Engineer: The target is the beta-barrel protein YwiB from Bacillaceae, or possibly one domain of it: MNETNGIPVRLRQVAVIRDGAHEETIALELDGIYYIKGETMYLRFAEENELGRVNNVVKIAPDEVTVLRSGAVEMRQTFRCQQEMPGHYKTMFGRWSLATKTDVIEFRYDERRKQGQLFLSYELMLEHERSGRRTLTLTFKGV

The starting binder is a nanobody, numbered sequentially rather than by an antibody scheme: QVQLQESGGGLVQAGGSLRLSCAASGNIFRFSINGWYRQAPGKEREFVAAILPKGRTYYADSVKGRFTISRDNAKNTVYLQMNSLKPEDTAVYYCASLLGRYWGQGTQVTVSS

Predicted starting complex, target first:
């Protein structure tokens, strides 16, 4: 199924987290697969950490982006502009409530060049507390 | 990119105290849930304590009243004060941040009777 629709890609994920004058940038490069199913676009990739393998699915629908993680971590984050969306984060060690208040969702894909970019700007809530302003830029290119 | 480094482990007699430190190479502790976990030989890694961005804390039942988690944002450091230590507290202690995205390499705590 994924082999018939998937394009191998190289991904770069850049997260910027801000709280007043303090800022942190986190960048990752990973291999993944991009595919389309109906009107929804998907990126799949895996991470390895000390807890084990974590599989990621980023679902990009016209009005909504969802980030799902499974394996060593179980997580759901949903993004819709101007709405606070509930989510969760779970490991074998505990469960935490998440929420997102999203200001910007932008997605572009150049089918001819097999290149795309997702940009999210949002506030993250952890256990109902603000944890800072975040932007996430995810770029990918067919390989 | 972000590195976590634990320190402060060692050998201590039962009833004693140790203070663990976890330093981060970046300014990440103020933005996330940060925690301490431990793994005894032959056992699964288990939760010990967590601190949220605004300072709320959580503890495993087995350490409540004996352990205190704290954070110094100016030093990018999270601490675990361990008092009234018991032999069953013997384990490798790990620091984690960003909900388990980053882990340190661990520091050994051995509590002798």
């Amino acid at each position: 199924m994924n082999e018939t629709n998937g394009i191998p890609v190289r991904l770069r994920q850049v997260a910027v987290i801000r709280d007043g004058a303090h800022e942190e940038t986190i960048a990752l490069e990973l291999d993944g697969i991009y595919y389309i199913k109906g009107e929804t676009m998907y990126l799949r990739f895996a991470e390895e950490n000390e807890l084990g393998r974590v599989n990621n699915v980023v679902k990009i629908a016209p009005d909504e982006v969802t980030v799902l993680r499974s394996g060593a971590v179980e997580m759901r984050q949903t993004f819709r502009c101007q709405q606070e969306m509930p989510g969760h984060y779970k490991t074998m060690f505990g469960r935490w409530s998440l929420a997102t208040k999203t200001d910007v969702i932008e997605f572009r894909y150049d089918e001819r060049r097999k290149q795309g970019q997702l940009f999210l700007s949002y506030e993250l809530m952890l256990e109902h507390e603000r944890s800072g302003r975040r932007t996430l830029t995810l770029t990918f290119k067919g390989v | 990119q972000v590195q976590l480094q634990e320190s402060g482990g060692g050998l201590v007699q039962a009833g004693g105290s140790l203070r663990l430190s976890c330093a981060a190479s970046g300014n990440i502790f103020r933005f996330s849930i940060n925690g301490w976990y431990r793994q005894a030989p032959g056992k699964e890694r288990e939760f010990v304590a967590a601190i949220l961005p605004k300072g709320r804390t959580y503890y495993a039942d087995s350490v409540k009243g004996r352990f205190t988690i704290s954070r110094d944002n100016a030093k990018n450091t999270v601490y675990l004060q361990m008092n009234s230590l018991k032999p069953e507290d013997t384990a490798v202690y790990y620091c984690a941040s960003l909900l388990g995205r980053y882990w340190g390499q661990g520091t050994q705590v051995t509590v002798s009777s």

Where does it sit?

Analyst: Mostly on the barrel's strands. CDR1 meets the target's Ile17, Asp19, His22 and Glu24. CDR2 covers target Trp96, Leu126 and Glu129, CDR3 reaches Tyr89 and Ile26, and the framework rests on the target's loop residue Phe93. Every structure and outcome here comes from computation, not measurement.

Engineer: Round one changes arginine 30 to isoleucine and phenylalanine 31 to glutamine, in CDR1. The arginine forms a salt bridge with target Asp19 and a hydrogen bond with His22. The phenylalanine lies against target Ile17, Arg18, Asp19, His22 and Glu24. What happens?

Analyst: This is a far poorer predicted binder, with no reliable pose to inspect. Giving up a charge pair and a broad nonpolar contact together may be too costly, but their shares can't be separated.

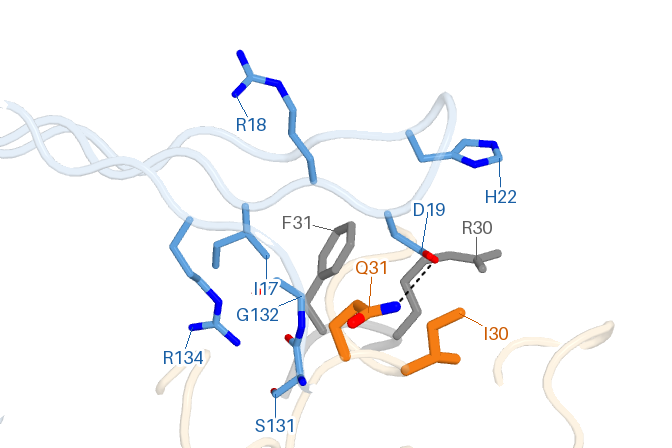
Arginine 30 to isoleucine and phenylalanine 31 to glutamine near target Ile17, Asp19 and His22, with old side chains gray, new ones orange and target residues blue. Only one of the repeated predictions is pictured each time, with dashes for its possible hydrogen bonds; the text goes by what most predictions agree on, which may be fewer bonds.

Engineer: Back on the starting design, what about isoleucine 28 to tyrosine? This CDR1 residue rests against target Glu24.

Analyst: The change is expected to hurt. The binder's placement becomes uncertain, so it is only a guess that the larger ring fits badly.

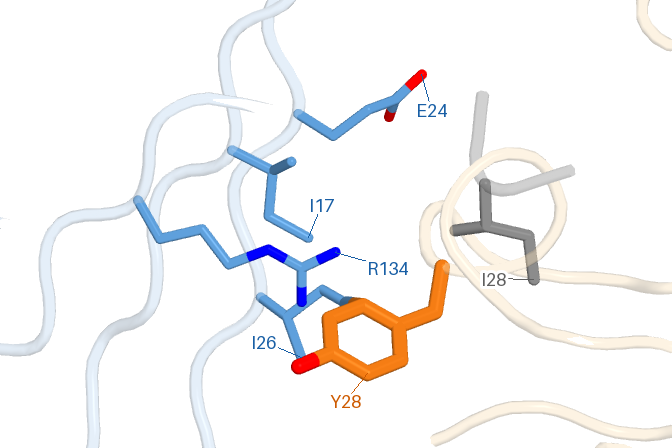
Isoleucine 28 to tyrosine, with target Ile17, Glu24 and Ile26.

Engineer: Next, phenylalanine 31 to glutamine comes with leucine 99 to arginine. The first covers the target's Ile17 patch, and the second, in CDR3, touches target Tyr89 and hydrogen-bonds to it through the backbone.

Analyst: The pair is predicted to bind worse, again without a trustworthy pose. Both changes replace nonpolar packing with polar groups, which may be the cost. Gln31 appears in two poorer designs, but never alone.

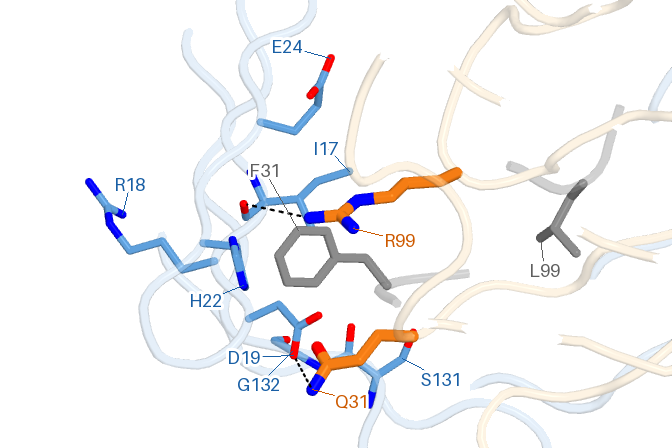
Phenylalanine 31 to glutamine and leucine 99 to arginine, with target Ile17, Asp19 and His22.

Engineer: And glycine 100 to glutamate? In CDR3, the glycine only grazes target Asn49 and Tyr89.

Analyst: That is predicted to stabilize the complex, and it becomes the incumbent, the design to beat. Glu100 lies against target Ile17 and Ile26 and forms a salt bridge with Arg134. The backbone bond to target Tyr89 also shifts from binder Leu99 to binder Leu98. A side chain here probably fills unused space and supplies a complementary charge.

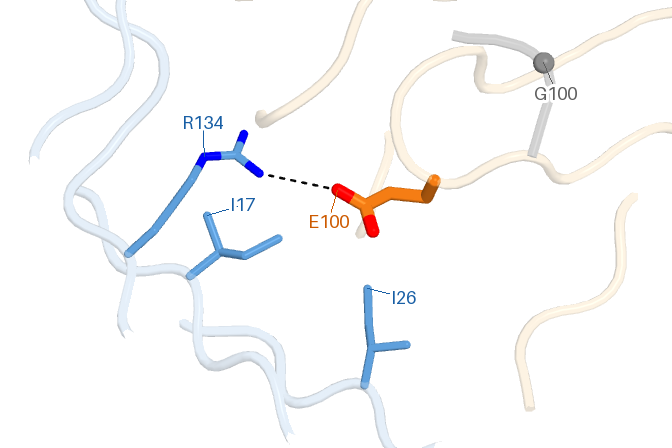
Glycine 100 to glutamate, with the old binder laid onto the new pose beside target Ile17, Ile26 and Arg134.

Engineer: Now take phenylalanine 31 to histidine with leucine 98 to methionine. The phenylalanine spans target Ile17 to Glu24, and the CDR3 leucine contacts target Tyr89.

Analyst: Predicted binding is about the same, so the incumbent stays. His31 keeps target Ile17 and Asp19, while Met98 leaves Tyr89 for Ile17. Binder Arg45 gains a salt bridge with target Glu50, so gains elsewhere may offset the losses.

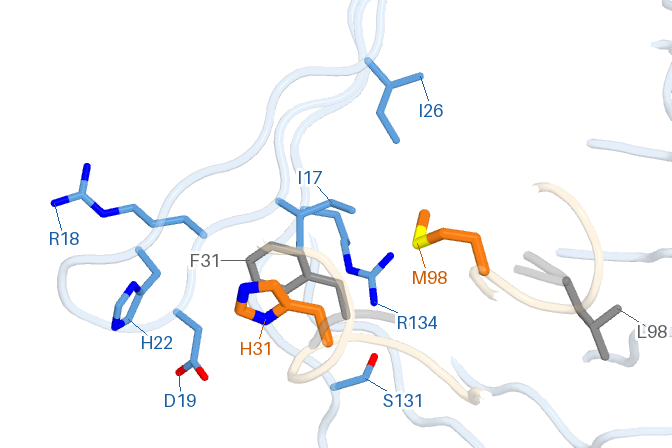
Phenylalanine 31 to histidine and leucine 98 to methionine, with target Ile17, Asp19 and Ile26.

Engineer: What of arginine 101 to glutamate, in CDR3? The arginine pairs with target Glu47 but sits close to the like charge of target Arg69.

Analyst: The calculation favors the reversal, and it is carried forward. Glu101 pairs with target Arg69, hydrogen-bonds to Asn49 and Tyr89, and packs against that tyrosine. It now has an acidic neighbor in target Glu47, and binder Glu100 loses its salt bridge. Since one charge pair replaces another, the added hydrogen bonds are the likelier source of the gain.

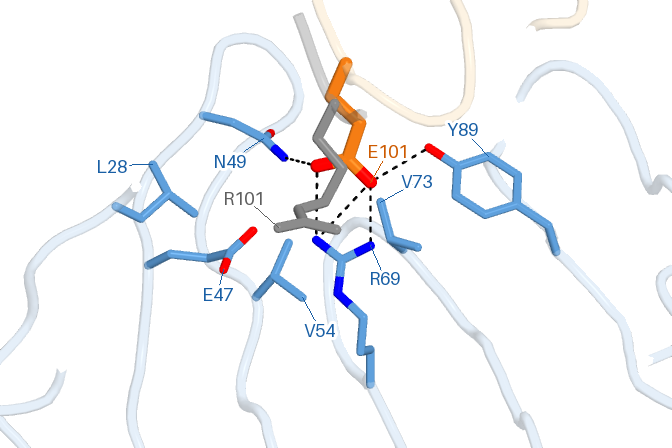
Arginine 101 to glutamate among target Glu47, Asn49, Arg69 and Tyr89.

Engineer: In CDR1, consider asparagine 27 to arginine, serine 32 to valine and isoleucine 33 to valine. The asparagine's backbone bonds to target Glu24, the serine brushes Leu126, and the isoleucine rests on Trp96.

Analyst: Together they are predicted to destabilize the complex. Arg27 leans on target Glu24 without that bond, Val32 finds no lasting partner, and Val33 touches target Leu126 instead of Trp96. The lost bond and lost tryptophan contact are both plausible causes.

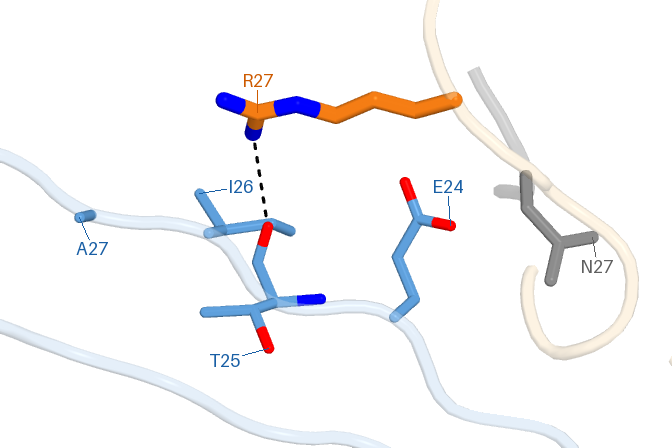
Asparagine 27 to arginine, with the old binder laid onto the new pose beside target Glu24, Thr25 and Ile26.

Engineer: Then come arginine 30 to histidine and, in CDR2, proline 53 to leucine and tyrosine 58 to phenylalanine. The arginine touches target His22, and the proline Leu126 and Ser131. The tyrosine lies on target Trp96 and hydrogen-bonds to Glu127.

Analyst: The result is a poorer predicted binder. His30 keeps target His22, but Leu53 hardly reaches the target and Phe58 has no stable contact. Losing proline's rigidity may unsettle CDR2, though nothing isolates that.

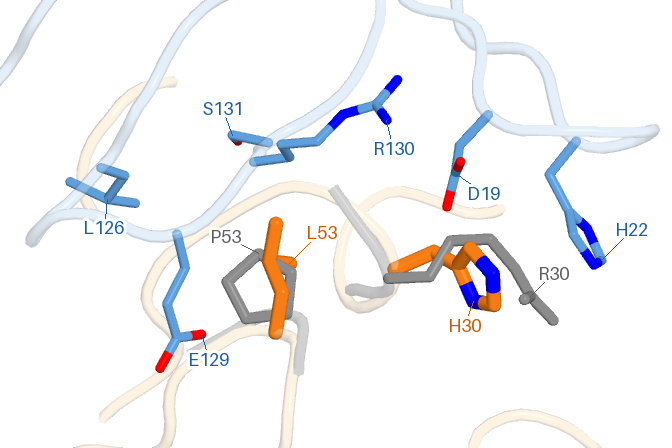
Proline 53 to leucine and arginine 30 to histidine, with target His22, Leu126 and Ser131.

Engineer: How about leucine 98 to methionine with glutamate 100 to aspartate? The leucine now touches target Trp96 and bonds to Tyr89 through its backbone, and the glutamate rests on Ile26.

Analyst: The calculation sees essentially no difference, and neither is kept. Met98 settles against target Tyr89 and Phe93, while the shorter Asp100 loses steady contact. One may compensate for the other.

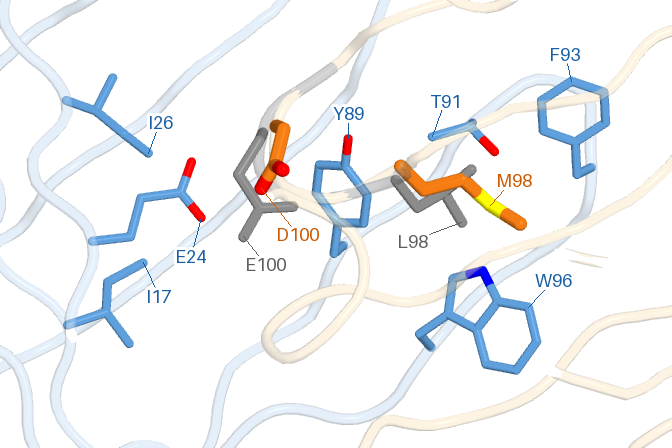
Leucine 98 to methionine and glutamate 100 to aspartate, with target Ile26, Tyr89, Phe93 and Trp96.

Engineer: Another round combines isoleucine 33 to leucine, asparagine 34 to alanine and tyrosine 58 to phenylalanine. The isoleucine and tyrosine both touch target Trp96, the tyrosine also bonds to Glu127, and the CDR1 asparagine has no regular partner.

Analyst: This design is predicted to bind better and takes over as incumbent. Leu33 and Phe58 both stay on target Trp96, and Ala34 makes no lasting contact. Binder Leu52 gains target Leu126 and Glu129, while binder Pro53 loses its packing. A better fit around the tryptophan is possible, but no single change can claim the credit. The tyrosine's hydroxyl seems dispensable here.

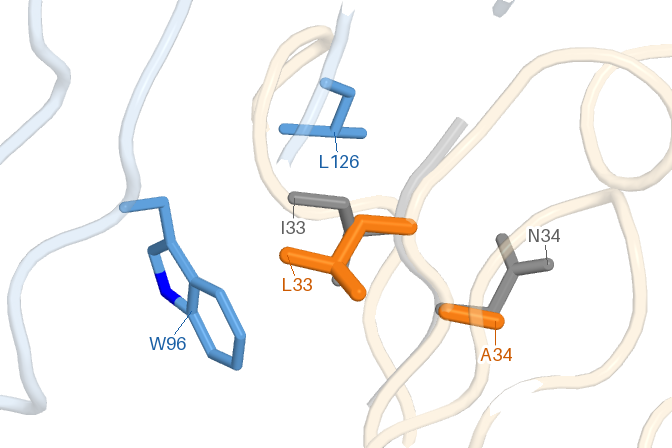
Isoleucine 33 to leucine and asparagine 34 to alanine, with target Trp96 and Leu126.

Engineer: And lysine 54 to serine? This CDR2 lysine just skims target Glu129 and Arg130.

Analyst: The change is expected neither to help nor to hurt, so the lysine stays. Ser54 hydrogen-bonds to target Glu129, but binder Leu52 loses Glu127 and Glu129, perhaps an even trade.

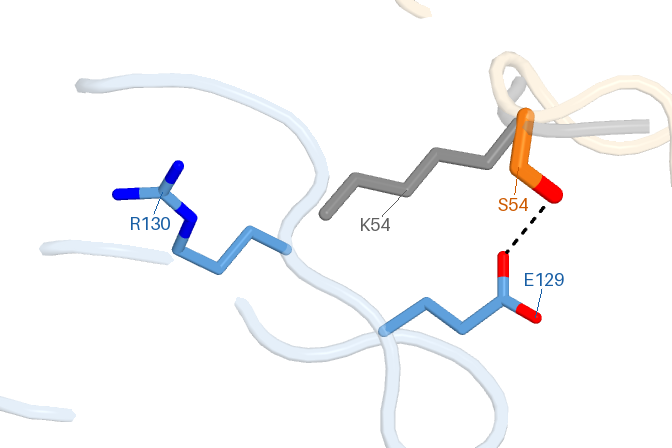
Lysine 54 to serine beside target Glu129 and Arg130.

Engineer: What about phenylalanine 58 to isoleucine, where the ring rests on target Trp96?

Analyst: It is disfavored by the calculation. Ile58 still touches the tryptophan, but binder Ala50 no longer does. A flat ring probably fits this spot better than a branched chain.

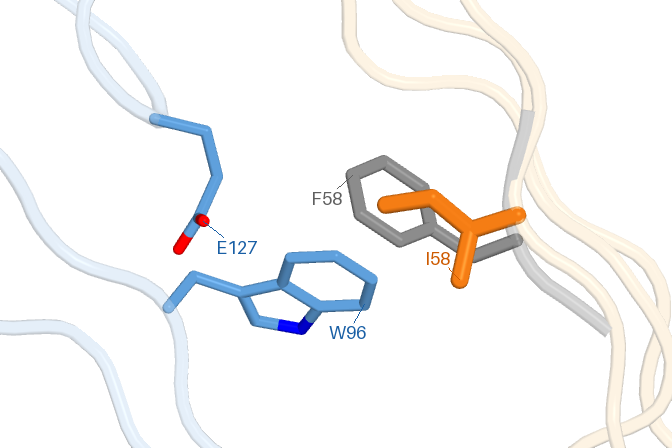
Phenylalanine 58 to isoleucine, with target Trp96 and Glu127.

Engineer: Take alanine 50 to valine and leucine 52 to phenylalanine in CDR2, plus leucine 99 to asparagine. The alanine touches target Trp96, and Leu52 touches Leu126, Glu127 and Glu129. Leu99 meets the target's Tyr89, Leu98 and Leu126.

Analyst: These are expected to hurt a great deal. Phe52 reaches target Trp96, while Val50 and binder Phe58 both lose it. Asn99 retains only target Leu126. Added bulk may disrupt the packing around the tryptophan, and a polar residue at 99 may suit its hydrophobic neighbors poorly.

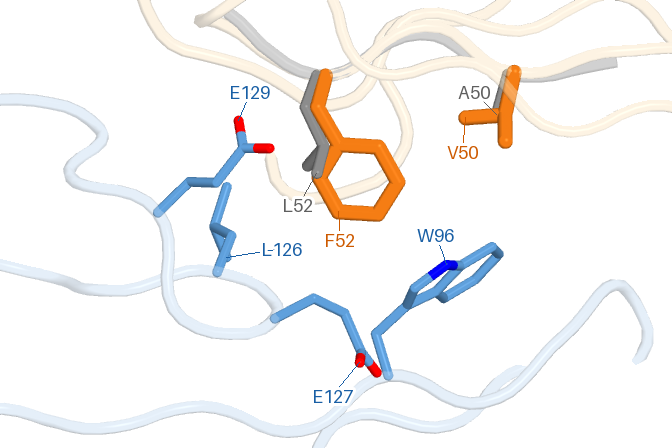
Leucine 52 to phenylalanine and alanine 50 to valine, with target Trp96, Leu126, Glu127 and Glu129.

Engineer: Next are asparagine 27 to phenylalanine and leucine 98 to proline. The asparagine hydrogen-bonds to target Glu23 and Glu24. The leucine lies against target Tyr89 and Trp96, with a backbone bond to Tyr89.

Analyst: That pair is predicted to bind worse. Phe27 makes only glancing contact with target Glu24, and Pro98 keeps the backbone bond but packs against neither ring. Either loss could be responsible.

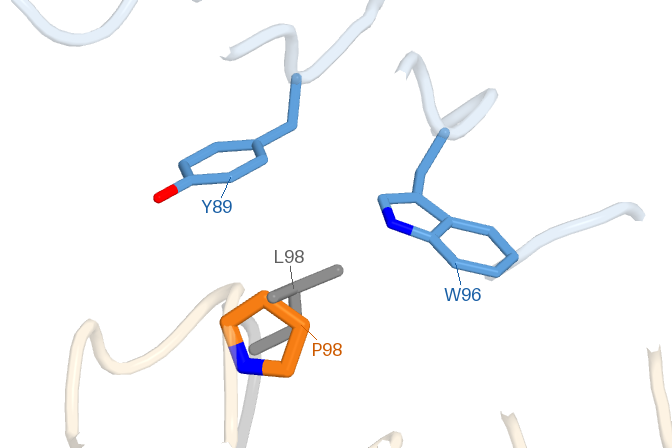
Leucine 98 to proline near target Tyr89 and Trp96.

Engineer: And phenylalanine 31 to isoleucine with glutamate 101 to aspartate? The phenylalanine covers target Ile17, Asp19, His22 and their neighbors. The glutamate bonds to target Asn49 and Tyr89 and pairs with Arg69, close to Glu47.

Analyst: This is a better predicted binder, and both changes are kept. Ile31 sits against target Ile17, Asp19 and Ser131, so an aromatic ring appears unnecessary there. Asp101 hydrogen-bonds to target Asn49 and the backbone of Glu50. It gives up Arg69 but also escapes Glu47, which may help, though the two changes can't be judged separately.

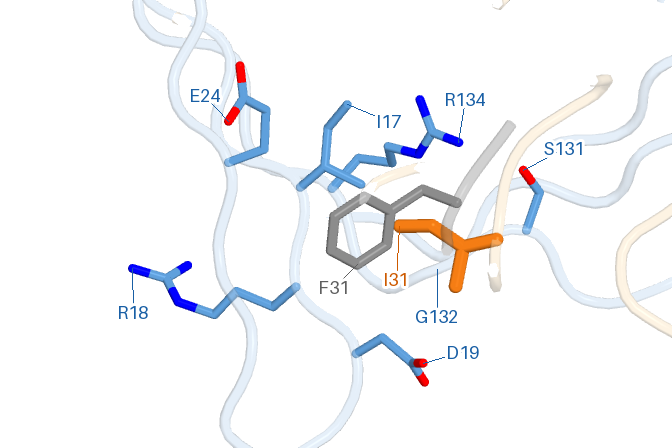
Phenylalanine 31 to isoleucine, with target Ile17, Asp19 and Ser131.

Engineer: Which design comes out best overall?

Analyst: That one, with Ile31, Leu33, Ala34, Phe58, Glu100 and Asp101. It is predicted to bind far better than the start, and its modelled interface is confident: QVQLQESGGGLVQAGGSLRLSCAASGNIFRISLAGWYRQAPGKEREFVAAILPKGRTFYADSVKGRFTISRDNAKNTVYLQMNSLKPEDTAVYYCASLLEDYWGQGTQVTVSS

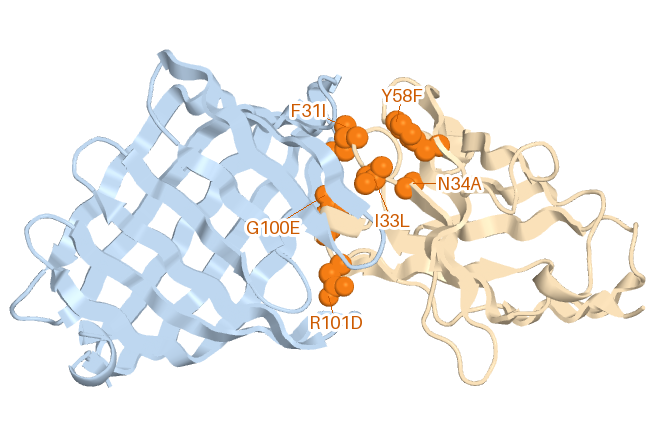
The whole final complex, with the target pale blue, the binder pale orange and side chains that differ from the start as orange spheres.

Engineer: So what does this target want from a binder?

Analyst: The predictions favor close nonpolar packing with well-placed polar contacts around it. Target Trp96 takes binder Leu33, a small Ala50 and an aromatic residue at 58. Target Tyr89 takes binder Leu98 and Leu99, and target Phe93 is covered by the unchanged framework residues Tyr37, Arg45, Phe47 and Trp103.

The clearest single gains are acidic residues in CDR3: glutamate at 100, reaching target Ile17, Ile26 and Arg134, and an acid at 101 that hydrogen-bonds to target Asn49. In CDR1, the favored design has isoleucine at 31 against target Ile17, and keeps Asn27 by target His22 and Arg30 by target Asp19.

The predictions argue against tyrosine at binder position 28 and isoleucine at 58. Less certainly, because these changes come in groups, they disfavor added bulk at 50 and 52, glutamine at 31, polar residues at 99, proline at 98, and replacing Asn27, Arg30 or Pro53.